# Antibody Fv variants against a Methanobrevibacter PRC-barrel domain-containing protein

Target, a PRC-barrel domain-containing protein from Methanobrevibacter: MDMNDFLDMEVIDKEGQSIGKVDTVEFNEETGTINKIVIKLDKGIFSRAKETITFDQIKNIKDVVLLNIIVDMDK

Starting Fv, with heavy (HC) and light (LC) chains each numbered sequentially: VH: QVQLVQSGAEVKKPGASVKVSCKASGYTFEARQHHWVRQAPGQGLEWMGWIVPVFGNTNYAQKVQGRVTMTADTSTSTAYMDLRSLRSDDTAVYYCARIQYPNALDVWGQGTTVTVSS VL: DIVMTQTPLSLSVTPGQPASISCKSSQSLLSSNGDTYLYWYLQKPGQPPQLLIYEVSNRFSGVPDRFSGSGSGTDFTLKISRVEAEDVGIYYCMQNRRHSATFGQGTKVEIK

In silico complex, binder last:
């Protein structure tokens, strides 16, 4: 999977709630690895809310990013 | 094509159990909530609950709590709804449906008719 | 549970005339993030329900623009600007705010 496939990919939390989409990634320039994934949350047309996800919080990545945590969208 | 295909019609006696299957194709089955909704003859839609297949977590409607078990087999992309201690008022068409952004039930199975009669 | 109440429960409409269906929720469907978890479905005779409107006012793919949704908080309306023969069926509002979906009683729309 290349980066174009990954960016804008749907993100689903542990309760099966679609929470938003992959916005960007945080690189470690020394190792060439991705440290964190930034999710733009689906919080309305004017929201700029984002959530940072570490790889241990991801269950798997297929056609969606599936998290093994619950994200509170109603706060 | 995103598709949900359900098992065939069932006729049961009061006190029995029924297990309805819902086979998914065309999407990542394991990640999404799968809902069960029933409709008694001439009545409205009644939500029964959901399951997230990969984690096995469920949420059941209060009216069926204690009589329903929802399960899933991720290897076959199939959701199951098991309803026990059947009564005549459980006679209904049972639908499965998947959740999709933004929290809508966008794809529904064709329905499974369950008839509970003496 | 959030209770959804539809009015009327039945409509008989002359072809080409407008129709309006009200849906009221027992609790606000507006979340703190600005989303409102209100959905409209049409169940045509002999078919499973199909999604018409998501999040109050957004038409689902393939839904004609004669369907429109509006409302806020606890009060919502589905309008059909000109009813056609293919619009016959039962219309349901649904909420899905707190992982516990509930449906209104349904509104049967018929052509007279």
């Amino acid at each position: 999977m290349d980066m174009n496939d990954f960016l804008d990919m749907e993100v689903i939390d542990k309760e099966g709630q679609s929470i938003g989409k992959v916005d960007t990634v945080e690189f470690n320039e020394e190792t060439g690895t991705i440290n964190k994934i930034v999710i733009k949350l689906d919080k309305g047309i004017f929201s700029r809310a984002k959530e940072t996800i570490t790889f241990d919080q991801i269950k798997n990545i297929k056609d969606v990013v599936l998290l093994n945590i619950i994200v509170d969208m109603d706060k | 094509q995103v598709q949900l295909v359900q098992s065939g019609a069932e006729v049961k006696k009061p006190g029995a159990s029924v297990k309805v299957s819902c086979k998914a194709s065309g999407y990542t089955f394991e990640a999404r909530q799968h809902h069960w909704v029933r409709q008694a003859p001439g009545q409205g839609l009644e939500w029964m609950g959901w399951i997230v297949p990969v984690f096995g977590n469920t949420n059941y409607a209060q009216k069926v709590q204690g009589r329903v078990t929802m399960t899933a087999d991720t290897s076959t992309s199939t959701a199951y709804m098991d309803l026990r201690s059947l009564r005549s008022d459980d006679t209904a068409v049972y639908y499965c449906a998947r959740i999709q952004y933004p929290n809508a039930l966008d794809v529904w199975g064709q329905g499974t008719t369950v008839t509970v009669s003496s | 549970d959030i209770v959804m109440t539809q009015t009327p429960l039945s409509l008989s409409v002359t072809p080409g005339q407008p129709a309006s269906i009200s849906c009221k929720s027992s609790q606000s469907l507006l979340s703190s993030n600005g989303d409102t978890y209100l959905y409209w479905y049409l169940q045509k005779p002999g078919q499973p329900p199909q999604l018409l409107i998501y999040e109050v006012s957004n038409r689902f793919s393939g839904v004609p623009d004669r369907f429109s949704g509006s409302g806020s908080g606890t009060d919502f309306t589905l309008k059909i600007s000109r009813v056609e023969a293919e619009d016959v069926g039962i219309y349901y509002c649904m909420q899905n705010r707190r992982h516990s979906a509930t449906f209104g009683q349904g509104t049967k729309v018929e052509i007279k």

All structures and binding changes here come from a model's predictions of each variant's interface, and none is measured.

## Round 1: HC R32Y and LC N33D

Together, HC R32Y and LC N33D are predicted to weaken binding greatly relative to the start. HC R32 forms a salt bridge with target E10 and rests against target I12, while LC N33 contacts target K43 and hydrogen-bonds to the target M73 backbone. The variant cannot be placed reliably. Tyrosine's inability to keep the salt bridge is a plausible cause, though either replacement could contribute.

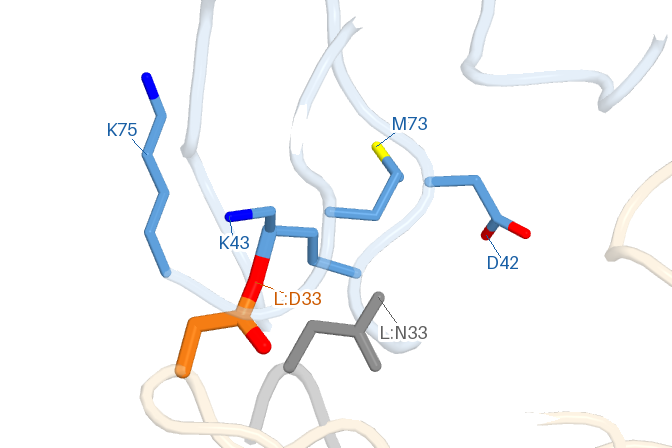
LC N33D near target K43 and M73, with the old side chain gray, the new one orange and target residues blue. Here and below, any dashes link polar atoms that lie close in one sampled model; the description keeps to bonds found in a majority of the models.

## Round 2: HC R32H and LC R97N

Pairing HC R32H with LC R97N is expected to hurt. LC R97 only grazes target D74, and the new contacts are uncertain. Histidine is shorter than arginine and mostly neutral, so it probably makes a poor partner for target E10.

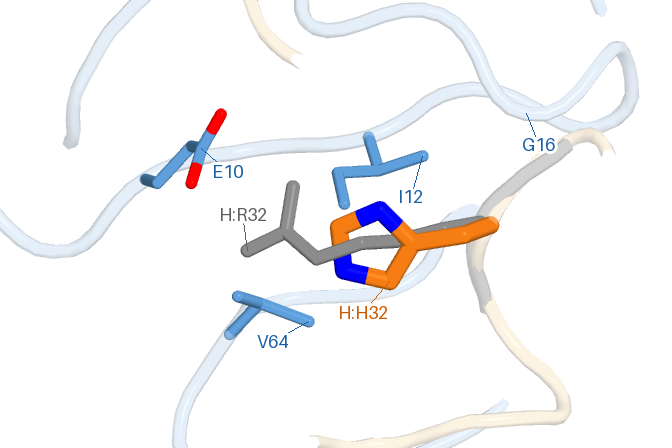
HC R32H beside target E10 and I12.

## Round 3: LC S31N and LC N33F

LC S31N with LC N33F leaves predicted binding about the same. LC F33 lies against target K43 and K75 but gives up the hydrogen bond to the target M73 backbone. LC N31 takes over that bond and sits more closely against target D74 than serine does. This exchange within CDR-L1 may explain the even result, and the start remains the current lead.

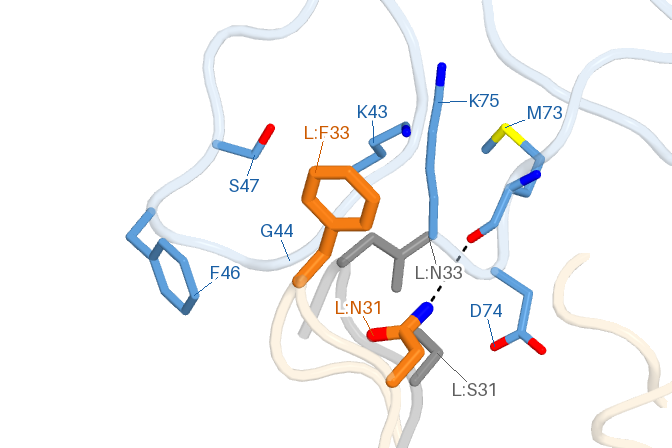
LC S31N and LC N33F with target K43, M73, D74 and K75.

## Round 4: HC V52W and HC P102S

For HC V52W with HC P102S, the predicted effect is strongly negative. HC V52 sits against target E15, whereas HC P102 has no consistent target contact. No dependable binding geometry emerges. Tryptophan may crowd the target loop around E15, and removing proline may loosen CDR-H3.

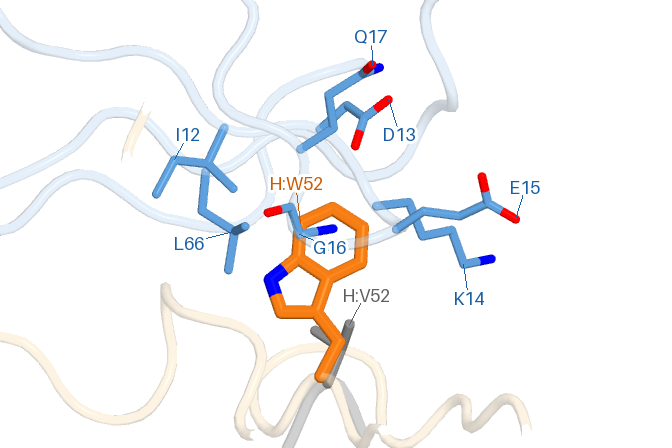
HC V52W, overlaid on the earlier design's pose, near target K14, E15 and G16.

## Round 5: HC I99F and HC N103R

The variant carrying HC I99F and HC N103R is about level with the current lead by the score and is not kept. HC F99, like the isoleucine, only skims target G16. HC R103 turns a faint contact with target Q17 into a hydrogen bond. Losses elsewhere may offset this: the salt bridge from LC R98 to target D74, and the packing of HC Q33 and LC H99 against target E15 and Q17, respectively.

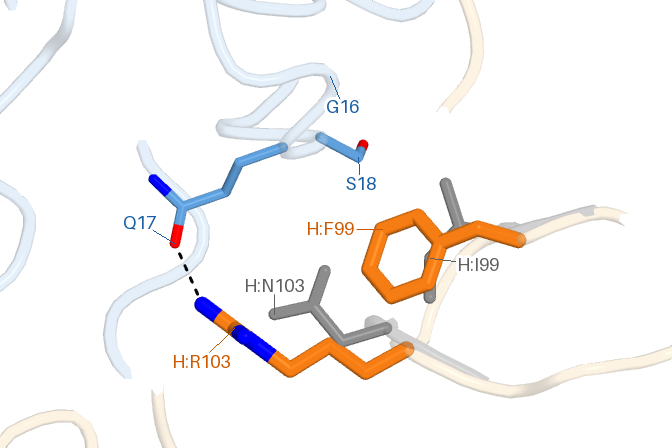
HC I99F and HC N103R beside target G16, Q17 and S18.

## Round 6: HC V52W and HC V54Y

HC V52W combined with HC V54Y is expected to hurt badly. The two CDR-H2 valines contact target E15 and L66, respectively, and the variant's placement is unresolved. A second poor result with HC W52 suggests limited room there, although that replacement is never tested alone.

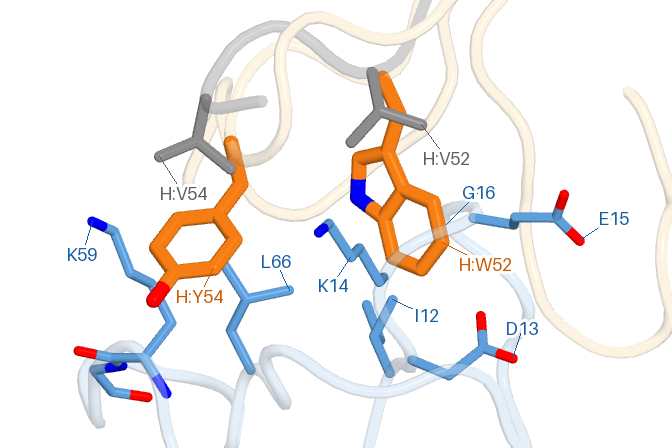
HC V52W and HC V54Y, superimposed on the earlier design's pose, with target E15, K59 and L66.

## Round 7: HC V52L and HC Y101T

With HC V52L and HC Y101T, binding is predicted to weaken sharply. In the current lead, HC Y101 lies against target S18 and D42 and hydrogen-bonds to the latter. The variant's contacts cannot be assigned with confidence. Threonine may be too short to cover that surface, or leucine may fit less well than valine beside target E15.

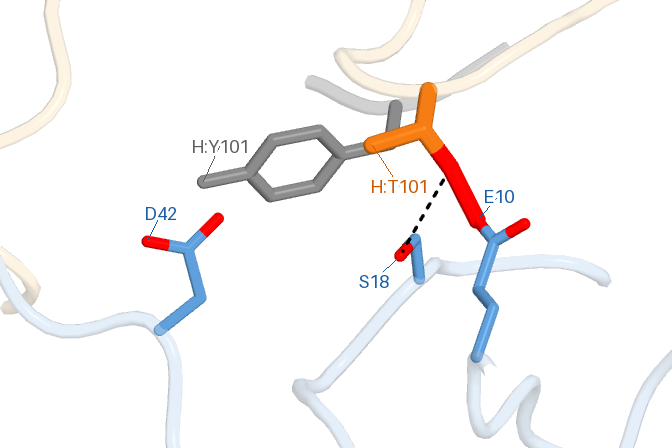
HC Y101T near target E10, S18 and D42.

## Round 8: HC Y101F and LC S31G

The predicted effect of HC Y101F with LC S31G is roughly neutral, and neither is retained. Lacking the hydroxyl, HC F101 loses the hydrogen bond to target D42 and only brushes that residue. LC G31 gives up a marginal contact with target D74, which gains a hydrogen bond from LC S32, and LC N33 loses its bond to target M73. The tyrosine hydroxyl appears dispensable in this setting.

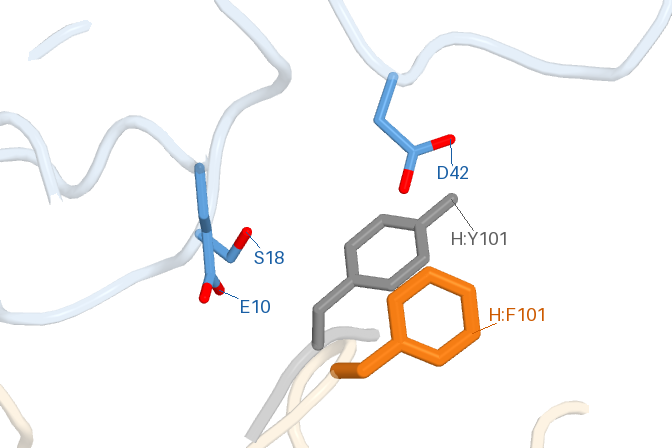
HC Y101F with target E10, S18 and D42.

## Round 9: HC A31V

HC A31V alone is inferior by the score. Alanine rests against target L66, while the valine variant has no reliable placement. Although the neighboring target surface is hydrophobic, a side chain that branches next to the backbone may fit awkwardly here.

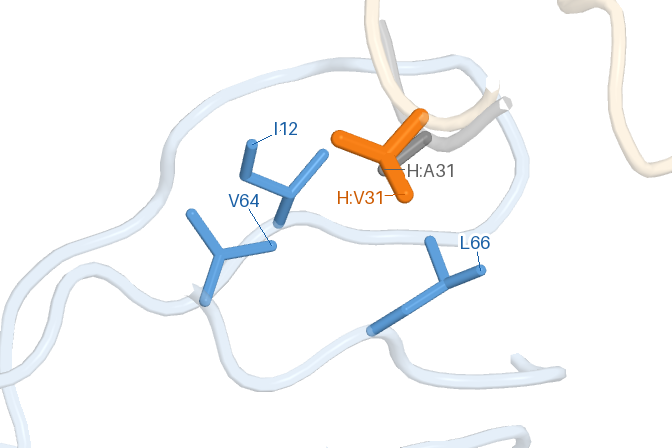
HC A31V beside target I12, V64 and L66.

## Round 10: HC F55V and HC N103D

Introducing HC F55V and HC N103D has a large negative predicted effect. HC F55 spans target K14, K59, L66 and N68, whereas HC N103 scarcely reaches target Q17. The new interface is uncertain. Loss of the broad aromatic contact is a likely cause, but the added negative charge could also matter.

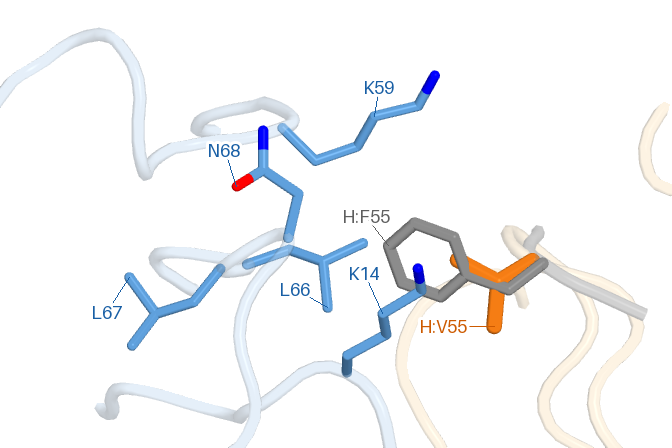
HC F55V, overlaid on the earlier design's pose, among target K14, K59, L66 and N68.

## Round 11: HC R32Q

On its own, HC R32Q is predicted to weaken binding severely. The model offers no trustworthy geometry, but neutral glutamine cannot reproduce arginine's salt bridge with target E10. Taken with the tyrosine and histidine variants, this points to a need for a long, positively charged side chain.

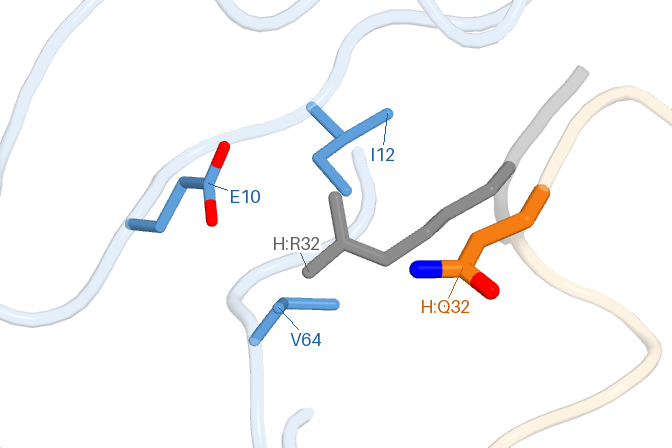
HC R32Q near target E10, I12 and V64.

## Round 12: LC D35K

LC D35K is predicted to strengthen binding, and this variant becomes the current lead. Aspartate hydrogen-bonds to the target G44 backbone, whereas lysine lies along target D42 and forms a salt bridge with it. Exchanging a negative charge for a positive one near this acid plausibly accounts for the gain, even though LC N33 loses its hydrogen bond to the target M73 backbone.

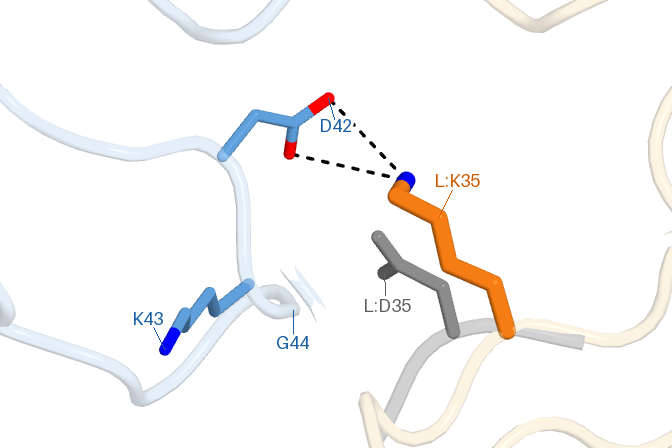
LC D35K with target D42, K43 and G44.

## Round 13: HC V54Y and HC N57H

Adding HC V54Y and HC N57H to the current lead is expected to hurt. HC V54 now contacts target K59, and tyrosine extends this to target L66. HC H57, however, touches target K14 without asparagine's hydrogen bond to its backbone. Also lost are the hydrogen bond from HC E30 to target N60, the contact of HC F55 with target K59, and the salt bridge from LC R98 to target D74. The extra packing apparently fails to compensate.

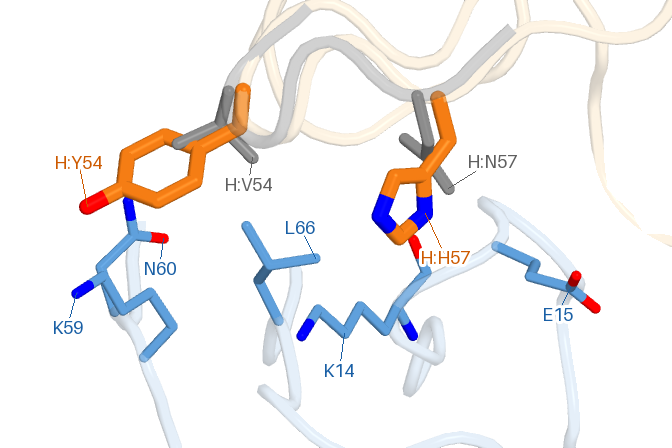
HC V54Y and HC N57H beside target K14, K59 and L66.

## Round 14: HC E30Q

The single replacement HC E30Q is far inferior by the score. Glutamate forms a salt bridge with target K62 and a hydrogen bond with target N60, while the variant's contacts remain undetermined. Because glutamine has nearly the same shape and can still hydrogen-bond, the missing charge is the likeliest explanation.

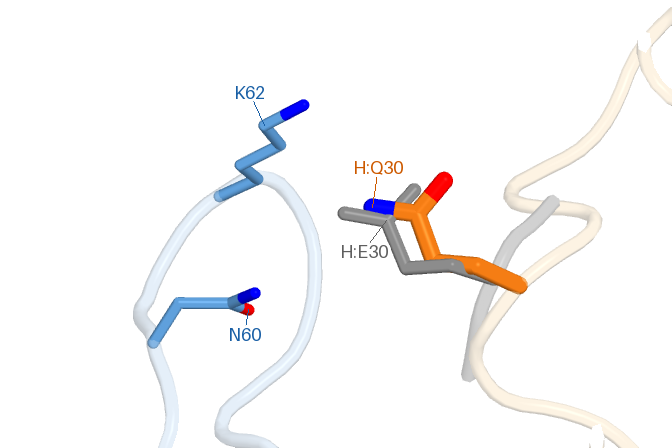
HC E30Q near target N60 and K62.

## Round 15: LC N33H and LC N96K

LC N33H with LC N96K is expected to help, and both join LC D35K in the current lead. Before this change, LC N33 makes only glancing contacts. Histidine settles against target K43 and M73 and hydrogen-bonds to target D74 and the M73 backbone. LC K96 just reaches target Q17, where asparagine has no persistent contact.

Nearby, LC K35 gains contact with target K43, although LC S31 loses a hydrogen bond to target D74 and LC E55 comes close to the like-charged target D42. The contacts suggest that histidine contributes by bridging two target loops, but the replacements are not tested separately.

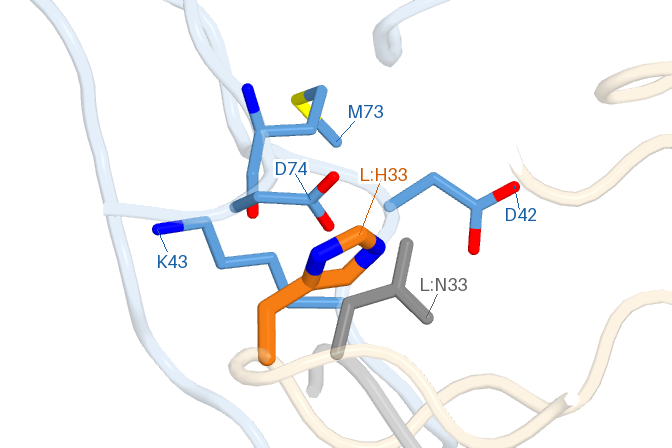
LC N33H among target K43, M73 and D74.

## Round 16: HC A31V and LC K35N

For HC A31V with LC K35N, the predicted effect is negative. HC V31 reaches target V64 as well as L66, but LC N35 forfeits the salt bridge with target D42 and keeps little contact with that loop. LC R97 gains a salt bridge with target D74, while hydrogen bonds from HC E30 to target N60 and from LC H33 to target D74 disappear. In light of rounds 9 and 12, both replacements may carry a cost.

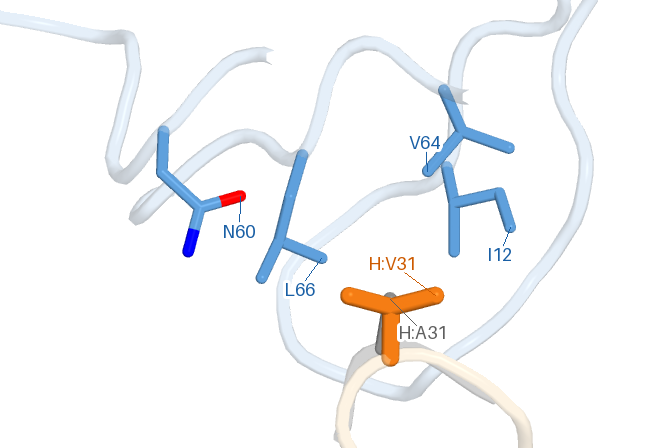
HC A31V with target N60, V64 and L66.

## Round 17: HC A31D and LC S31Q

HC A31D and LC S31Q together are predicted to strengthen binding greatly, and both are kept. HC D31 preserves alanine's contact with target L66, adds target V64 and hydrogen-bonds to target N60 in place of HC E30. LC Q31, like serine, only grazes target D74.

Elsewhere, HC T28 gains packing against target K62 and D63, as does HC W50 against target E15. HC Q33 loses contact with target G16, and HC N103 loses a hydrogen bond to target Q17. Valine at HC 31 also reaches target V64, so aspartate's polar bond may be what distinguishes it, though a contribution from LC Q31 cannot be excluded.

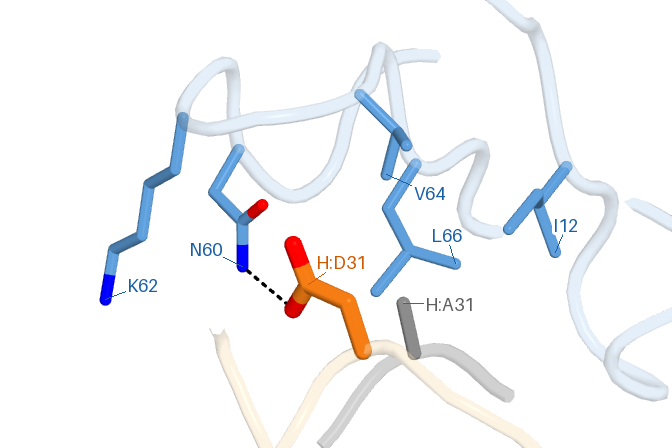
HC A31D beside target N60, K62, V64 and L66.

## Final design

The best design overall is the round 17 variant, carrying HC A31D with LC S31Q, N33H, D35K and N96K. It is far superior to the start by the score, and its interface is predicted with confidence.

Final sequence: VH: QVQLVQSGAEVKKPGASVKVSCKASGYTFEDRQHHWVRQAPGQGLEWMGWIVPVFGNTNYAQKVQGRVTMTADTSTSTAYMDLRSLRSDDTAVYYCARIQYPNALDVWGQGTTVTVSS VL: DIVMTQTPLSLSVTPGQPASISCKSSQSLLQSHGKTYLYWYLQKPGQPPQLLIYEVSNRFSGVPDRFSGSGSGTDFTLKISRVEAEDVGIYYCMQKRRHSATFGQGTKVEIK

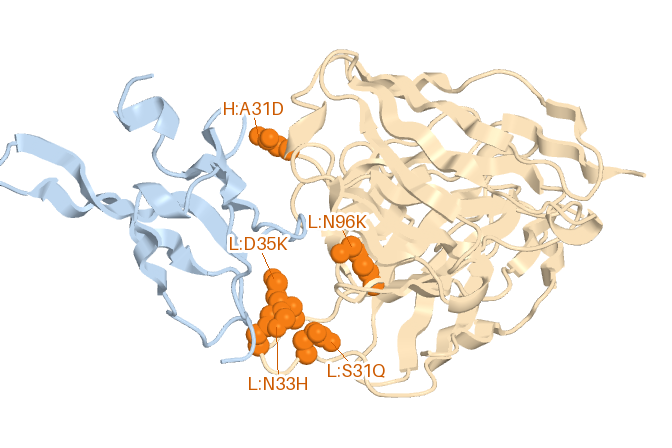
The whole final complex, with the target pale blue, the binder pale orange and side chains that differ from the start as orange spheres.

## What the target favors in a binder

The predictions favor matched charges in CDR-H1: a long cation at HC 32 for target E10 and an acid at HC 30 for target K62. Glutamine at either position is very costly. Between them, aspartate at HC 31 appears suited to bonding with target N60 while resting against target V64 and L66.

In CDR-H2, the modelled interface uses HC W50 and a compact HC V52 against target E15, an aromatic HC F55 across the patch around target L66, and HC N57 to hydrogen-bond to the target K14 backbone. The evidence here comes from contacts and paired replacements, so individual preferences are less certain.

In the light chain, the predictions favor lysine at LC 35 opposite target D42 and, more tentatively, histidine at LC 33, whose polar ring can both pack and hydrogen-bond between target K43, M73 and D74. In the final model, LC R98 adds salt bridges to target D13 and E15.

The changes to avoid, by these predictions, are neutralizing HC 30 or HC 32, placing valine at HC 31 and giving up the positive charge at LC 35. Enlarging HC 52 or shrinking HC 55 is probably unfavorable as well.